Client: The target is ubiquitin-conjugating enzyme E2 variant 2, from Protostomia.

Target sequence: MASNSYKVPRNFQLLRELEEAEKGCGDGSISWGLLHADDMQLNCWSCLIIGPPGTNFENRVYTLILECGVNYPIEPPSAKFVTKIRMKEVNDQTGVVDLRLLHMQSRSNSSPYSINGVLQEIRNAMTSKENRKLSQPPEGSSF

Starting binder: MEEEEYEELLEEYERLFNRFVKRALRRARRNGDGESEEDVKKKIKEMRENFKEDFKEAIEENE

In silico complex, binder last:
């Protein structure tokens, strides 16, 4: 049996990601953790993105909620901004992120989605030519 | 899947799961506003049973 092709169980993946969140990620520009500590289903994740330099998002703190459904990590989580933001990929009224617009490729069992990966793609999109010049709502306002 | 690989995956899962369980129980004891320790223990039992099914399915889909 080829070990590289086995399907990662959802809760196994999410427990790994919970441990990763506690260790910290990269340069600190993103972080994540359970929204509610008693969420035994590991469903809802409170996430943070620091706006990248050289953009209208620079140094602003953005809080998001990611929800990992039953088919995660084969299917991506849903993502919704709590902190108001103006981005092409984000609905202005609800804060919901349209992940299809992030140019994310489909994932396989050997390359599943991850919370870190989704957050990095959202942050990368902030630096795009289309997004970096958009007038932003007041810092710290919420949807 | 080789027996050694299977045992290593189970050991990693057990380590991660036990750490999560200890923290969940500690929070329940410390914070009286959340779920009771008894309710948390019921959910832990369910998670262990669900893992056996999920892991079995993951192995079978790799064929």
């Amino acid at each position: 049996m080829a070990s590289n092709s086995y399907k990662v169980p959802r809760n196994f993946q999410l427990l790994r990601e919970l441990e990763e969140a506690e260790k910290g990620c990269g340069d600190g520009s993103i972080s994540w953790g359970l929204l509610h500590a008693d969420d035994m289903q590991l469903n809802c994740w409170s996430c943070l993105i620091i706006g990248p330099p050289g953009t209208n998002f620079e140094n602003r703190v953005y809080t998001l909620i990611l929800e990992c459904g039953v088919n995660y990590p084969i299917e991506p989580p849903s993502a919704k901004f709590v902190t108001k933001i103006r981005m092409k990929e984000v609905n202005d009224q609800t804060g919901v992120v349209d992940l299809r617009l992030l140019h994310m490729q489909s994932r396989s069992n050997s390359s599943p989605y991850s919370i870190n990966g989704v957050l990095q793609e959202i942050r990368n999109a902030m630096t795009s030519k289309e997004n970096r010049k958009l007038s932003q709502p007041p810092e710290g306002s919420s949807f | 899947m080789e027996e050694e690989e299977y045992e290593e995956l189970l050991e990693e899962y057990e380590r991660l799961f036990n750490r999560f369980v200890k923290r969940a129980l500690r929070r329940a004891r410390r914070n009286g506003d959340g779920e009771s320790e008894e309710d948390v223990k019921k959910k832990i039992k369910e998670m262990r049973e669900n893992f056996k099914e999920d892991f079995k399915e993951a192995i079978e889909e790799n064929e």

Consultant: Every structure and outcome here is a computed prediction, and none comes from an experiment.

Client: The first step puts valine in place of the binder's Leu16 and glutamate in place of Met47. What does that do to the interaction?

Consultant: It loosens the predicted interaction. These positions lie in the first and second helices, respectively. Neither version settles into a reliable placement on the target, so contacts cannot explain the loss. The starting sequence remains the working design.

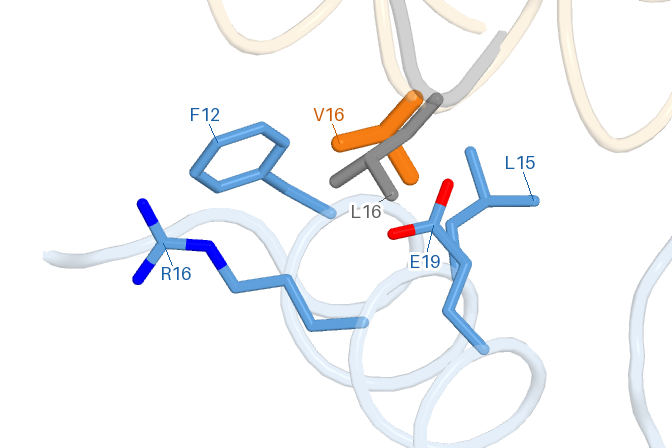
Valine in place of binder Leu16, near target Phe12, Leu15, Arg16 and Glu19, with the old side chain gray, the new one orange and target residues blue. In every panel, a dashed line is a polar contact in that particular model; the text follows the consensus of the predictions, so the two can differ.

Client: True or false: serine in place of Ala24, alanine in place of Arg27 and leucine in place of Ala58 would cost some binding.

Consultant: False; predicted binding improves, and all three changes enter the working design. The binder now has a definite placement. In its first helix, Ser24 grazes the target's Met40 and Ala27 grazes Ala37. In its second, Leu58 rests against the target's Val8 and Pro9. A larger nonpolar side chain plausibly suits that patch, but no change can be credited alone.

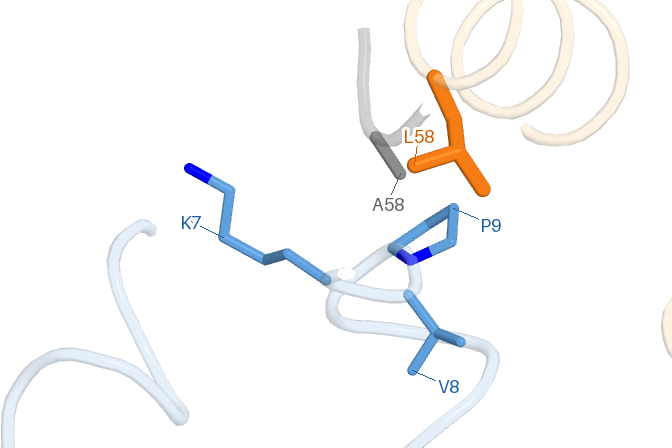
Leucine in place of binder Ala58, with target Lys7, Val8 and Pro9.

Client: Assess whether threonine in place of Glu2, glutamate in place of Asp54 and alanine in place of Asn62 damage binding.

Consultant: They don't; modelled binding is stable. Near the binder's ends, position 2 lets go of the target's Met1 and position 62 of its Tyr6, while either acid at 54 lies against its Pro9. The binder's Leu58 picks up target Tyr6 and its Glu35 meets target Asp38, perhaps compensating. The changes are not kept.

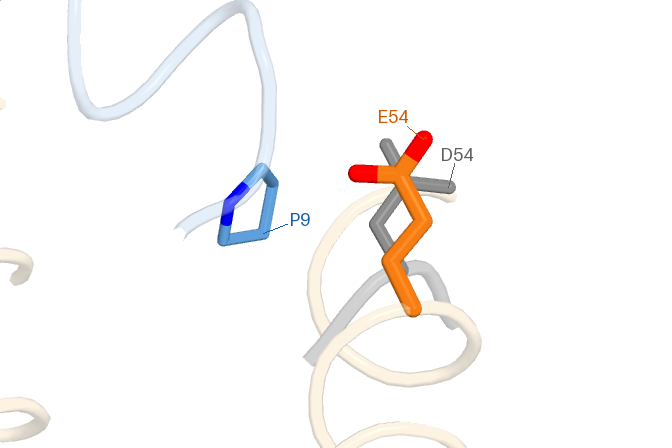
Glutamate in place of binder Asp54, with target Pro9.

Client: What does lysine in place of Ser36 do to the interaction?

Consultant: It tightens it in the prediction, and the lysine is kept. This second-helix serine has no lasting contact with the target. Lysine reaches Asp38 in a target loop and forms a salt bridge, while the binder's Glu35 no longer sits close to that same acid. Exchanging repulsion for attraction is a likely reason for the gain.

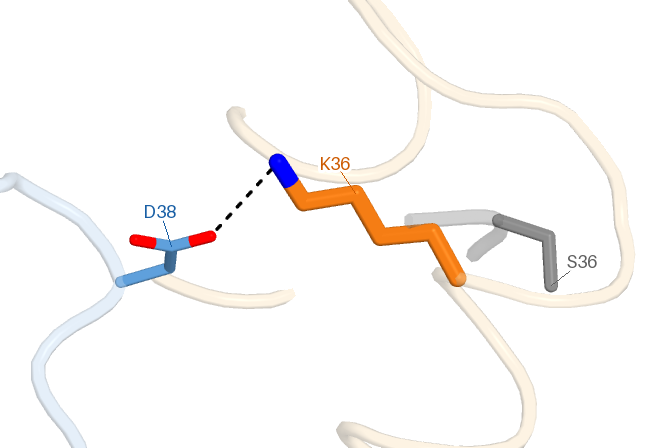
Lysine in place of binder Ser36, with target Asp38.

Client: True or false: methionine in place of Tyr13 would cost some binding.

Consultant: True, predicted binding is lost, so the tyrosine stays. From the binder's first helix it lies against both Phe12 and Leu15 on a target helix, whereas methionine reaches only Phe12. New contacts elsewhere, binder Arg19 with target Glu19 and binder Met47 with target Leu15, do not make up for it. A broad ring probably covers this nonpolar surface better than a flexible chain.

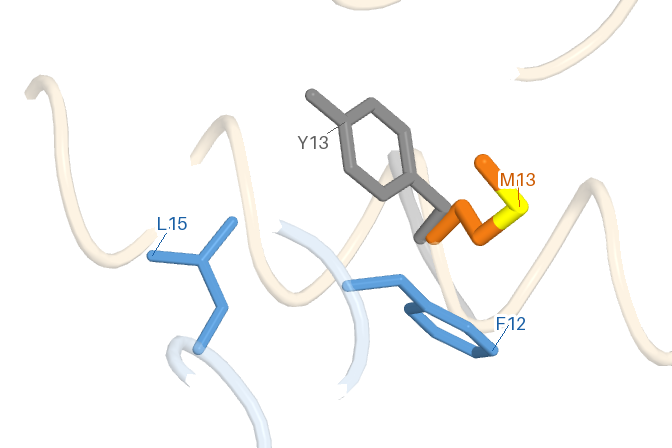
Methionine in place of binder Tyr13, with target Phe12 and Leu15.

Client: Does lysine in place of the binder's Glu12 damage binding?

Consultant: It does; computed binding suffers badly, and the change is dropped. The glutamate, also in the first helix, touches the target's Phe12 and forms a salt bridge with its Arg16. With lysine, the binder no longer has a reliable placement at all. Facing that arginine with another positive charge is the likely cause.

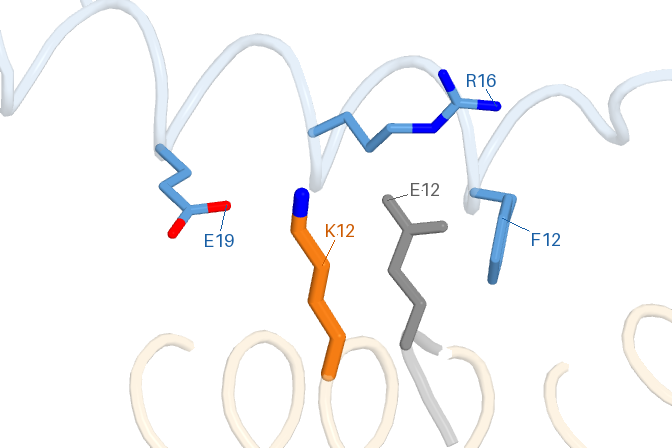
Lysine in place of binder Glu12, with target Phe12, Arg16 and Glu19.

Client: Say what histidine in place of Phe20 does to the interaction.

Consultant: It tightens the predicted interaction greatly and joins the working design. Either ring nestles from the first helix among the target's Leu15, Leu18, Met40 and Leu42, but histidine also hydrogen-bonds to the backbone of its Asp39 and Met40. The inference is that this pocket favors a ring that can also satisfy its polar edge.

The surroundings shift too. The binder's Phe17 and Ile44 gain contact with target Met40, and its Lys43 with target Gln41. Its Leu16 leaves target Phe12, its Arg23 leaves target Leu18, and its Lys36 loses the salt bridge to Asp38.

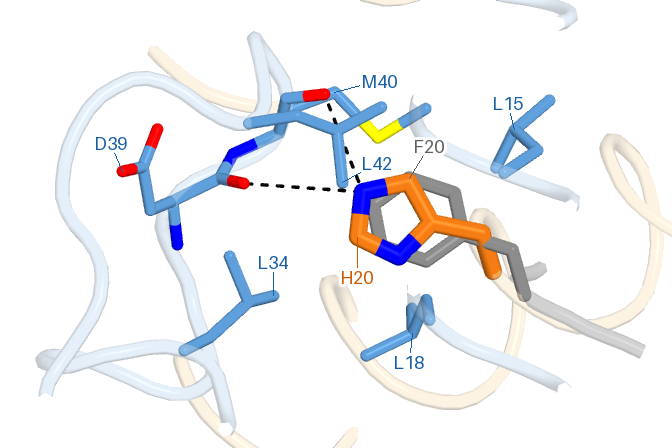
Histidine in place of binder Phe20, with target Leu15, Leu18, Leu34, Asp39, Met40 and Leu42.

Client: True or false: tyrosine in place of Arg15, tryptophan in place of Phe55 and tyrosine in place of Leu58 would cost some binding.

Consultant: False; binding is expected to be retained. Position 15 gives up its salt bridge to the target's Glu19. In the binder's second helix, light touches become fuller ones: Trp55 lies against the target's Phe12, and Tyr58 against its Lys7, Val8 and Pro9. The larger rings may offset the lost charge pair, but the working design stays as it is.

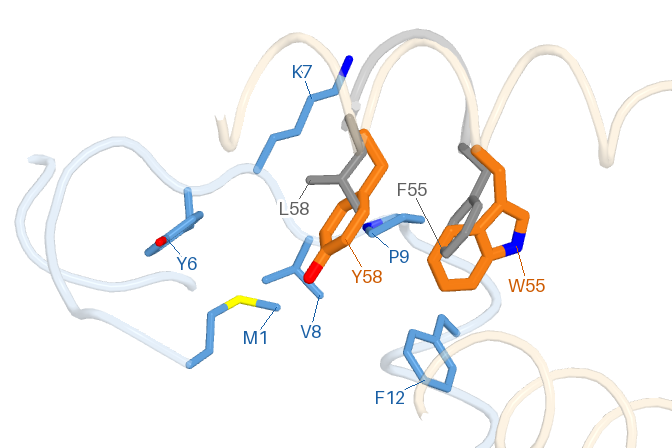
Tyrosine in place of binder Leu58 and tryptophan in place of Phe55, with target Met1, Tyr6, Lys7, Val8, Pro9 and Phe12.

Client: Assess whether isoleucine in place of Leu16 damages binding.

Consultant: It does, severely, in the prediction, so leucine stays. Leucine spans the target's Leu15, Arg16 and Glu19, while isoleucine misses Arg16. The binder's Met1 and Glu5 also lose the target's Tyr6, though its Phe51 gains target Phe12. Isoleucine branches next to the backbone, which may fit this site and the helix less well. The earlier valine shares that shape, although it came with a second change.

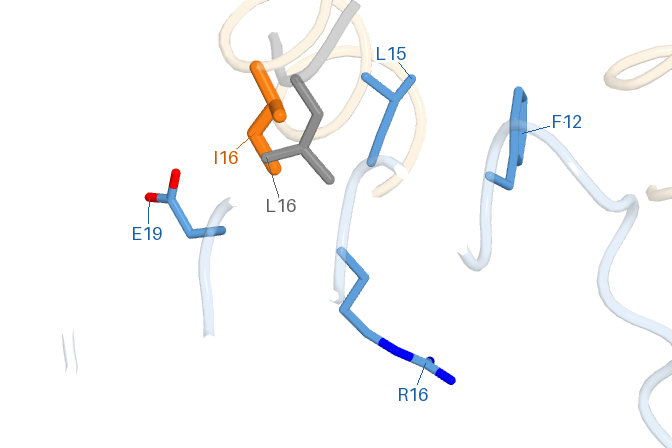
Isoleucine in place of binder Leu16, with target Phe12, Leu15, Arg16 and Glu19.

Client: What happens to the interaction with lysine in place of Arg19, glutamate in place of Asp54 and alanine in place of Asn62?

Consultant: Nothing notable; the modelled interaction holds, and none is kept. Lysine preserves arginine's salt bridge from the first helix to the target's Glu22, so either positive side chain seems to serve. Position 54 stays against target Pro9, and position 62 again releases target Tyr6 without evident cost.

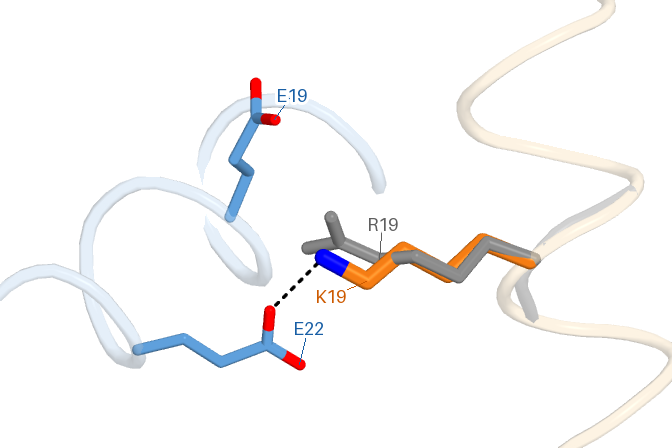
Lysine in place of binder Arg19, with target Glu19 and Glu22.

Client: True or false: methionine in place of Asp54 would cost some binding.

Consultant: False; predicted binding is about the same, and aspartate stays. Methionine rests against the target's Pro9 as aspartate does, while the binder's Val40 loses touch with target Met40. The Pro9 contact apparently needs no charge and gains little from a more nonpolar partner.

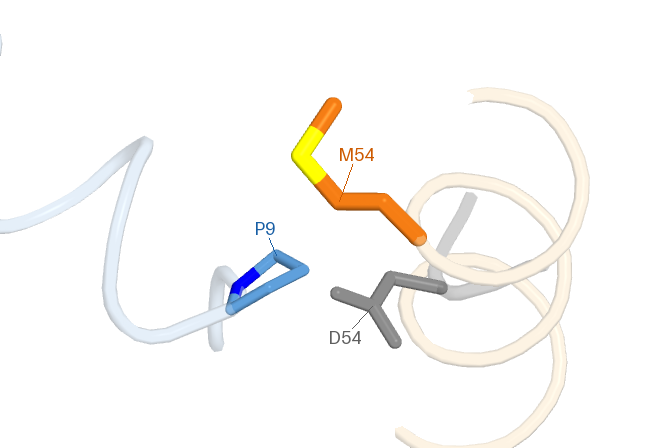
Methionine in place of binder Asp54, with target Pro9.

Client: Do glutamate in place of Lys43 and aspartate in place of Phe51 damage binding?

Consultant: They don't; computed binding improves, and both go into the working design. Both sit in the second helix. Glu43 touches the target's Met40 and Gln41, just as lysine does. Phe51 has no persistent partner, whereas Asp51 meets the target's Asn11 and hydrogen-bonds to it. An acid suits that amide, but with the changes arriving together, the new bond is only a possible explanation.

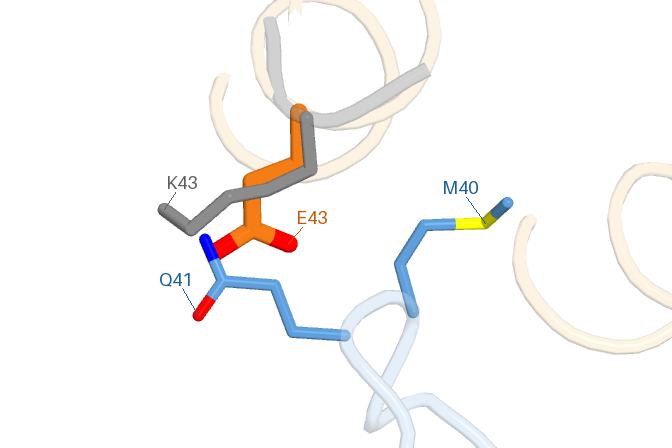
Glutamate in place of binder Lys43, with target Met40 and Gln41.

Client: Say what alanine in place of Val21 does to the interaction.

Consultant: Very little; it is predicted to hold, and valine stays. The smaller side chain still reaches the target's Met40 from the first helix, and the binder's Ser24 gains contact with target Asp38. A methyl group seems sufficient here.

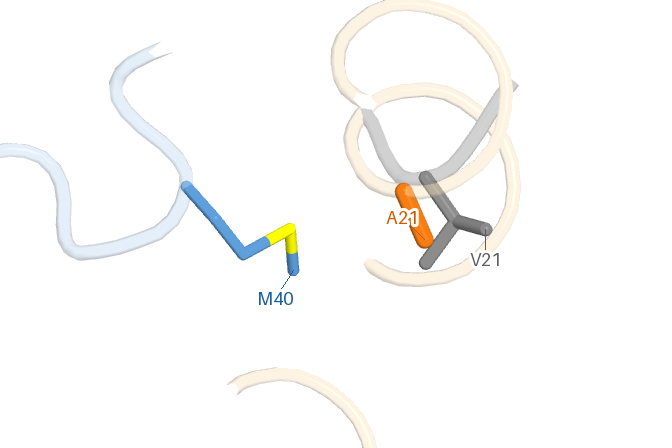
Alanine in place of binder Val21, with target Met40.

Client: True or false: glycine in place of Glu61 would cost some binding.

Consultant: False; modelled binding is retained, though the change is not adopted. Glutamate only brushes the target's Lys7, and glycine makes no lasting contact. Glycine tends to weaken helices, but this close to the binder's end that may matter little.

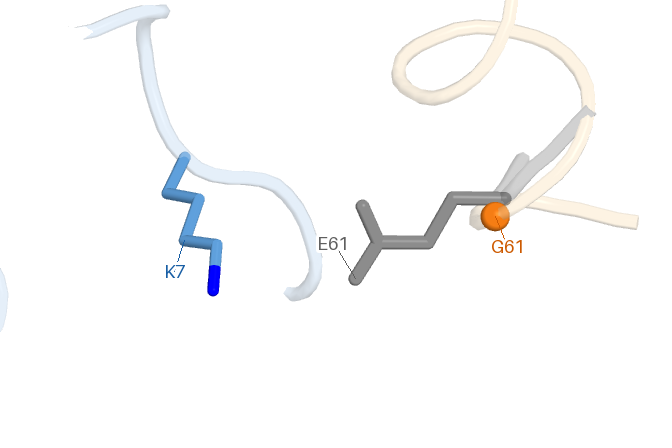
Glycine in place of binder Glu61, with target Lys7.

Client: Assess whether glutamate in place of Asp54, on its own, damages binding.

Consultant: It doesn't; predicted binding is stable, and aspartate remains. The longer acid keeps the contact with the target's Pro9 and adds a hydrogen bond to the backbone of its Arg10, while the binder's His20 slips off target Leu18. An extra hydrogen bond need not bring a net gain.

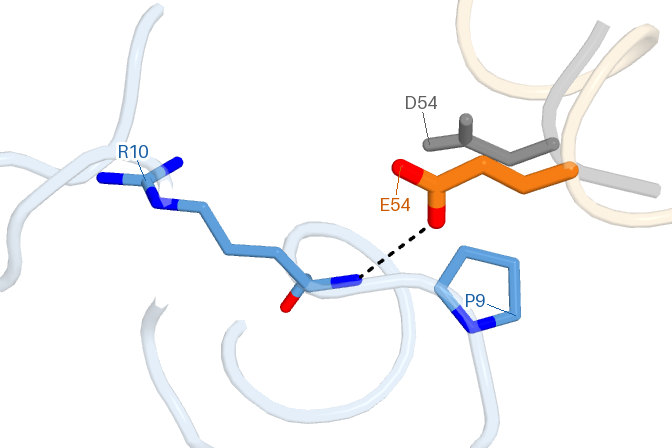
Glutamate in place of binder Asp54, with target Pro9 and Arg10.

Client: In the current working design, what does methionine in place of Tyr13 do?

Consultant: It loosens the predicted interaction sharply, so tyrosine stays. This time methionine touches both Phe12 and Leu15 on the target, so its own partners do not explain the loss. However, the binder's Glu5 loses its hydrogen bond and contact with target Tyr6, and its Glu12 no longer lies snugly against target Arg16. The ring may help seat this whole stretch of helix.

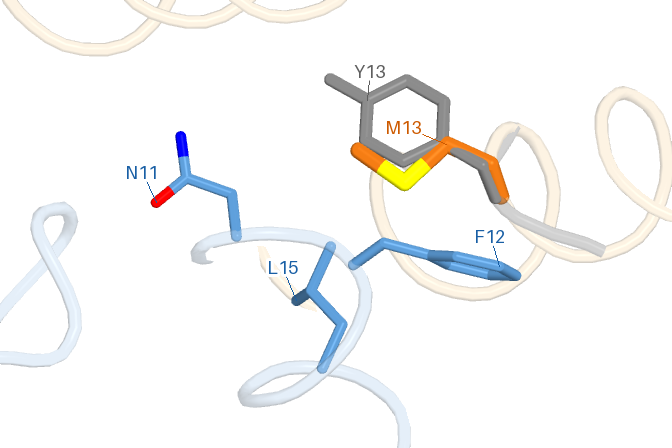
Methionine in place of binder Tyr13, with target Asn11, Phe12 and Leu15.

Client: True or false: alanine in place of Leu9, leucine in place of Glu14 and glutamate in place of Asp54 would cost some binding.

Consultant: False; computed binding is retained, and none is carried forward. Ala9 still touches the target's Phe12, position 14 has no regular partner either way, and position 54 stays on target Pro9. The binder's Glu5 loses its hydrogen bond to target Tyr6, its Asn62 leaves that tyrosine, and its His20 leaves target Leu18. These contacts appear dispensable in this combination.

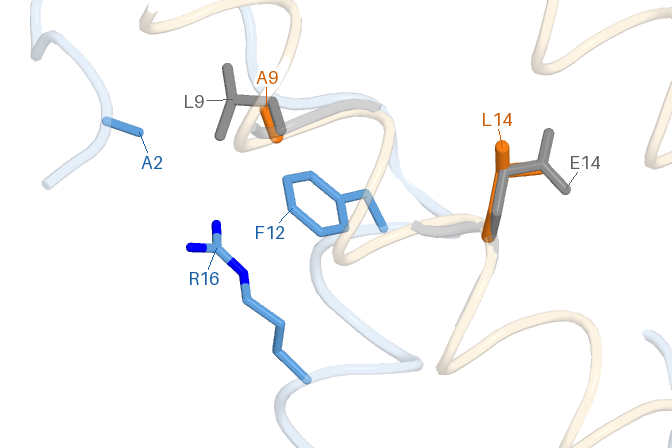
Alanine in place of binder Leu9 and leucine in place of Glu14, with target Ala2, Phe12 and Arg16.

Client: Which design comes out best overall?

Consultant: The one carrying His20, Ser24, Ala27, Lys36, Glu43, Asp51 and Leu58. It is predicted to bind far better than the start, with a confidently modelled interface.

Final binder: MEEEEYEELLEEYERLFNRHVKRSLRAARRNGDGEKEEDVKKEIKEMRENDKEDFKELIEENE

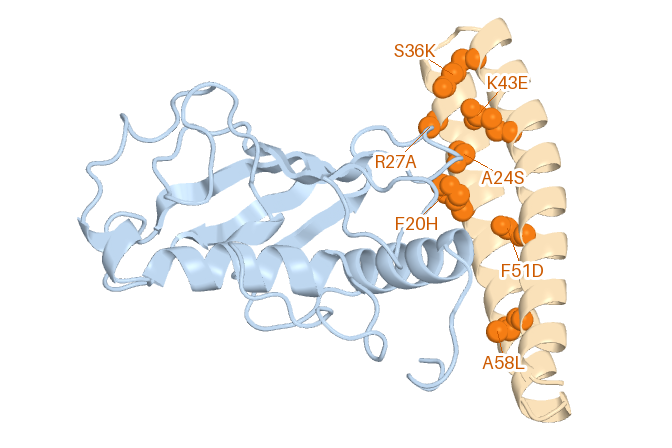
The whole final complex, with the target pale blue, the binder pale orange and side chains that differ from the start as orange spheres.

Client: So what does this target want from a binder?

Consultant: The predictions favor a first helix laid along the target's Phe12, Leu15, Arg16 and Glu19. On the binder, that means an acid at 12 facing the arginine, tyrosine's ring at 13 and leucine at 16. Histidine at 20 fills the nonpolar pocket while hydrogen-bonding to the target's loop backbone, and binder Phe17, Val21, Val40, Ile44 and Met47 gather around target Met40.

Around that core, they favor lysine at binder position 36, near target Asp38. Ser24, Ala27 and Leu58 are supported only as a group, as are Glu43 and Asp51. Binder positions 21, 54 and 61 tolerate the alternatives tried, and the outlying contacts at 2 and 62 seem to matter little. The changes they disfavor are a positive charge at 12, methionine at 13 and a side chain branched next to the backbone at 16.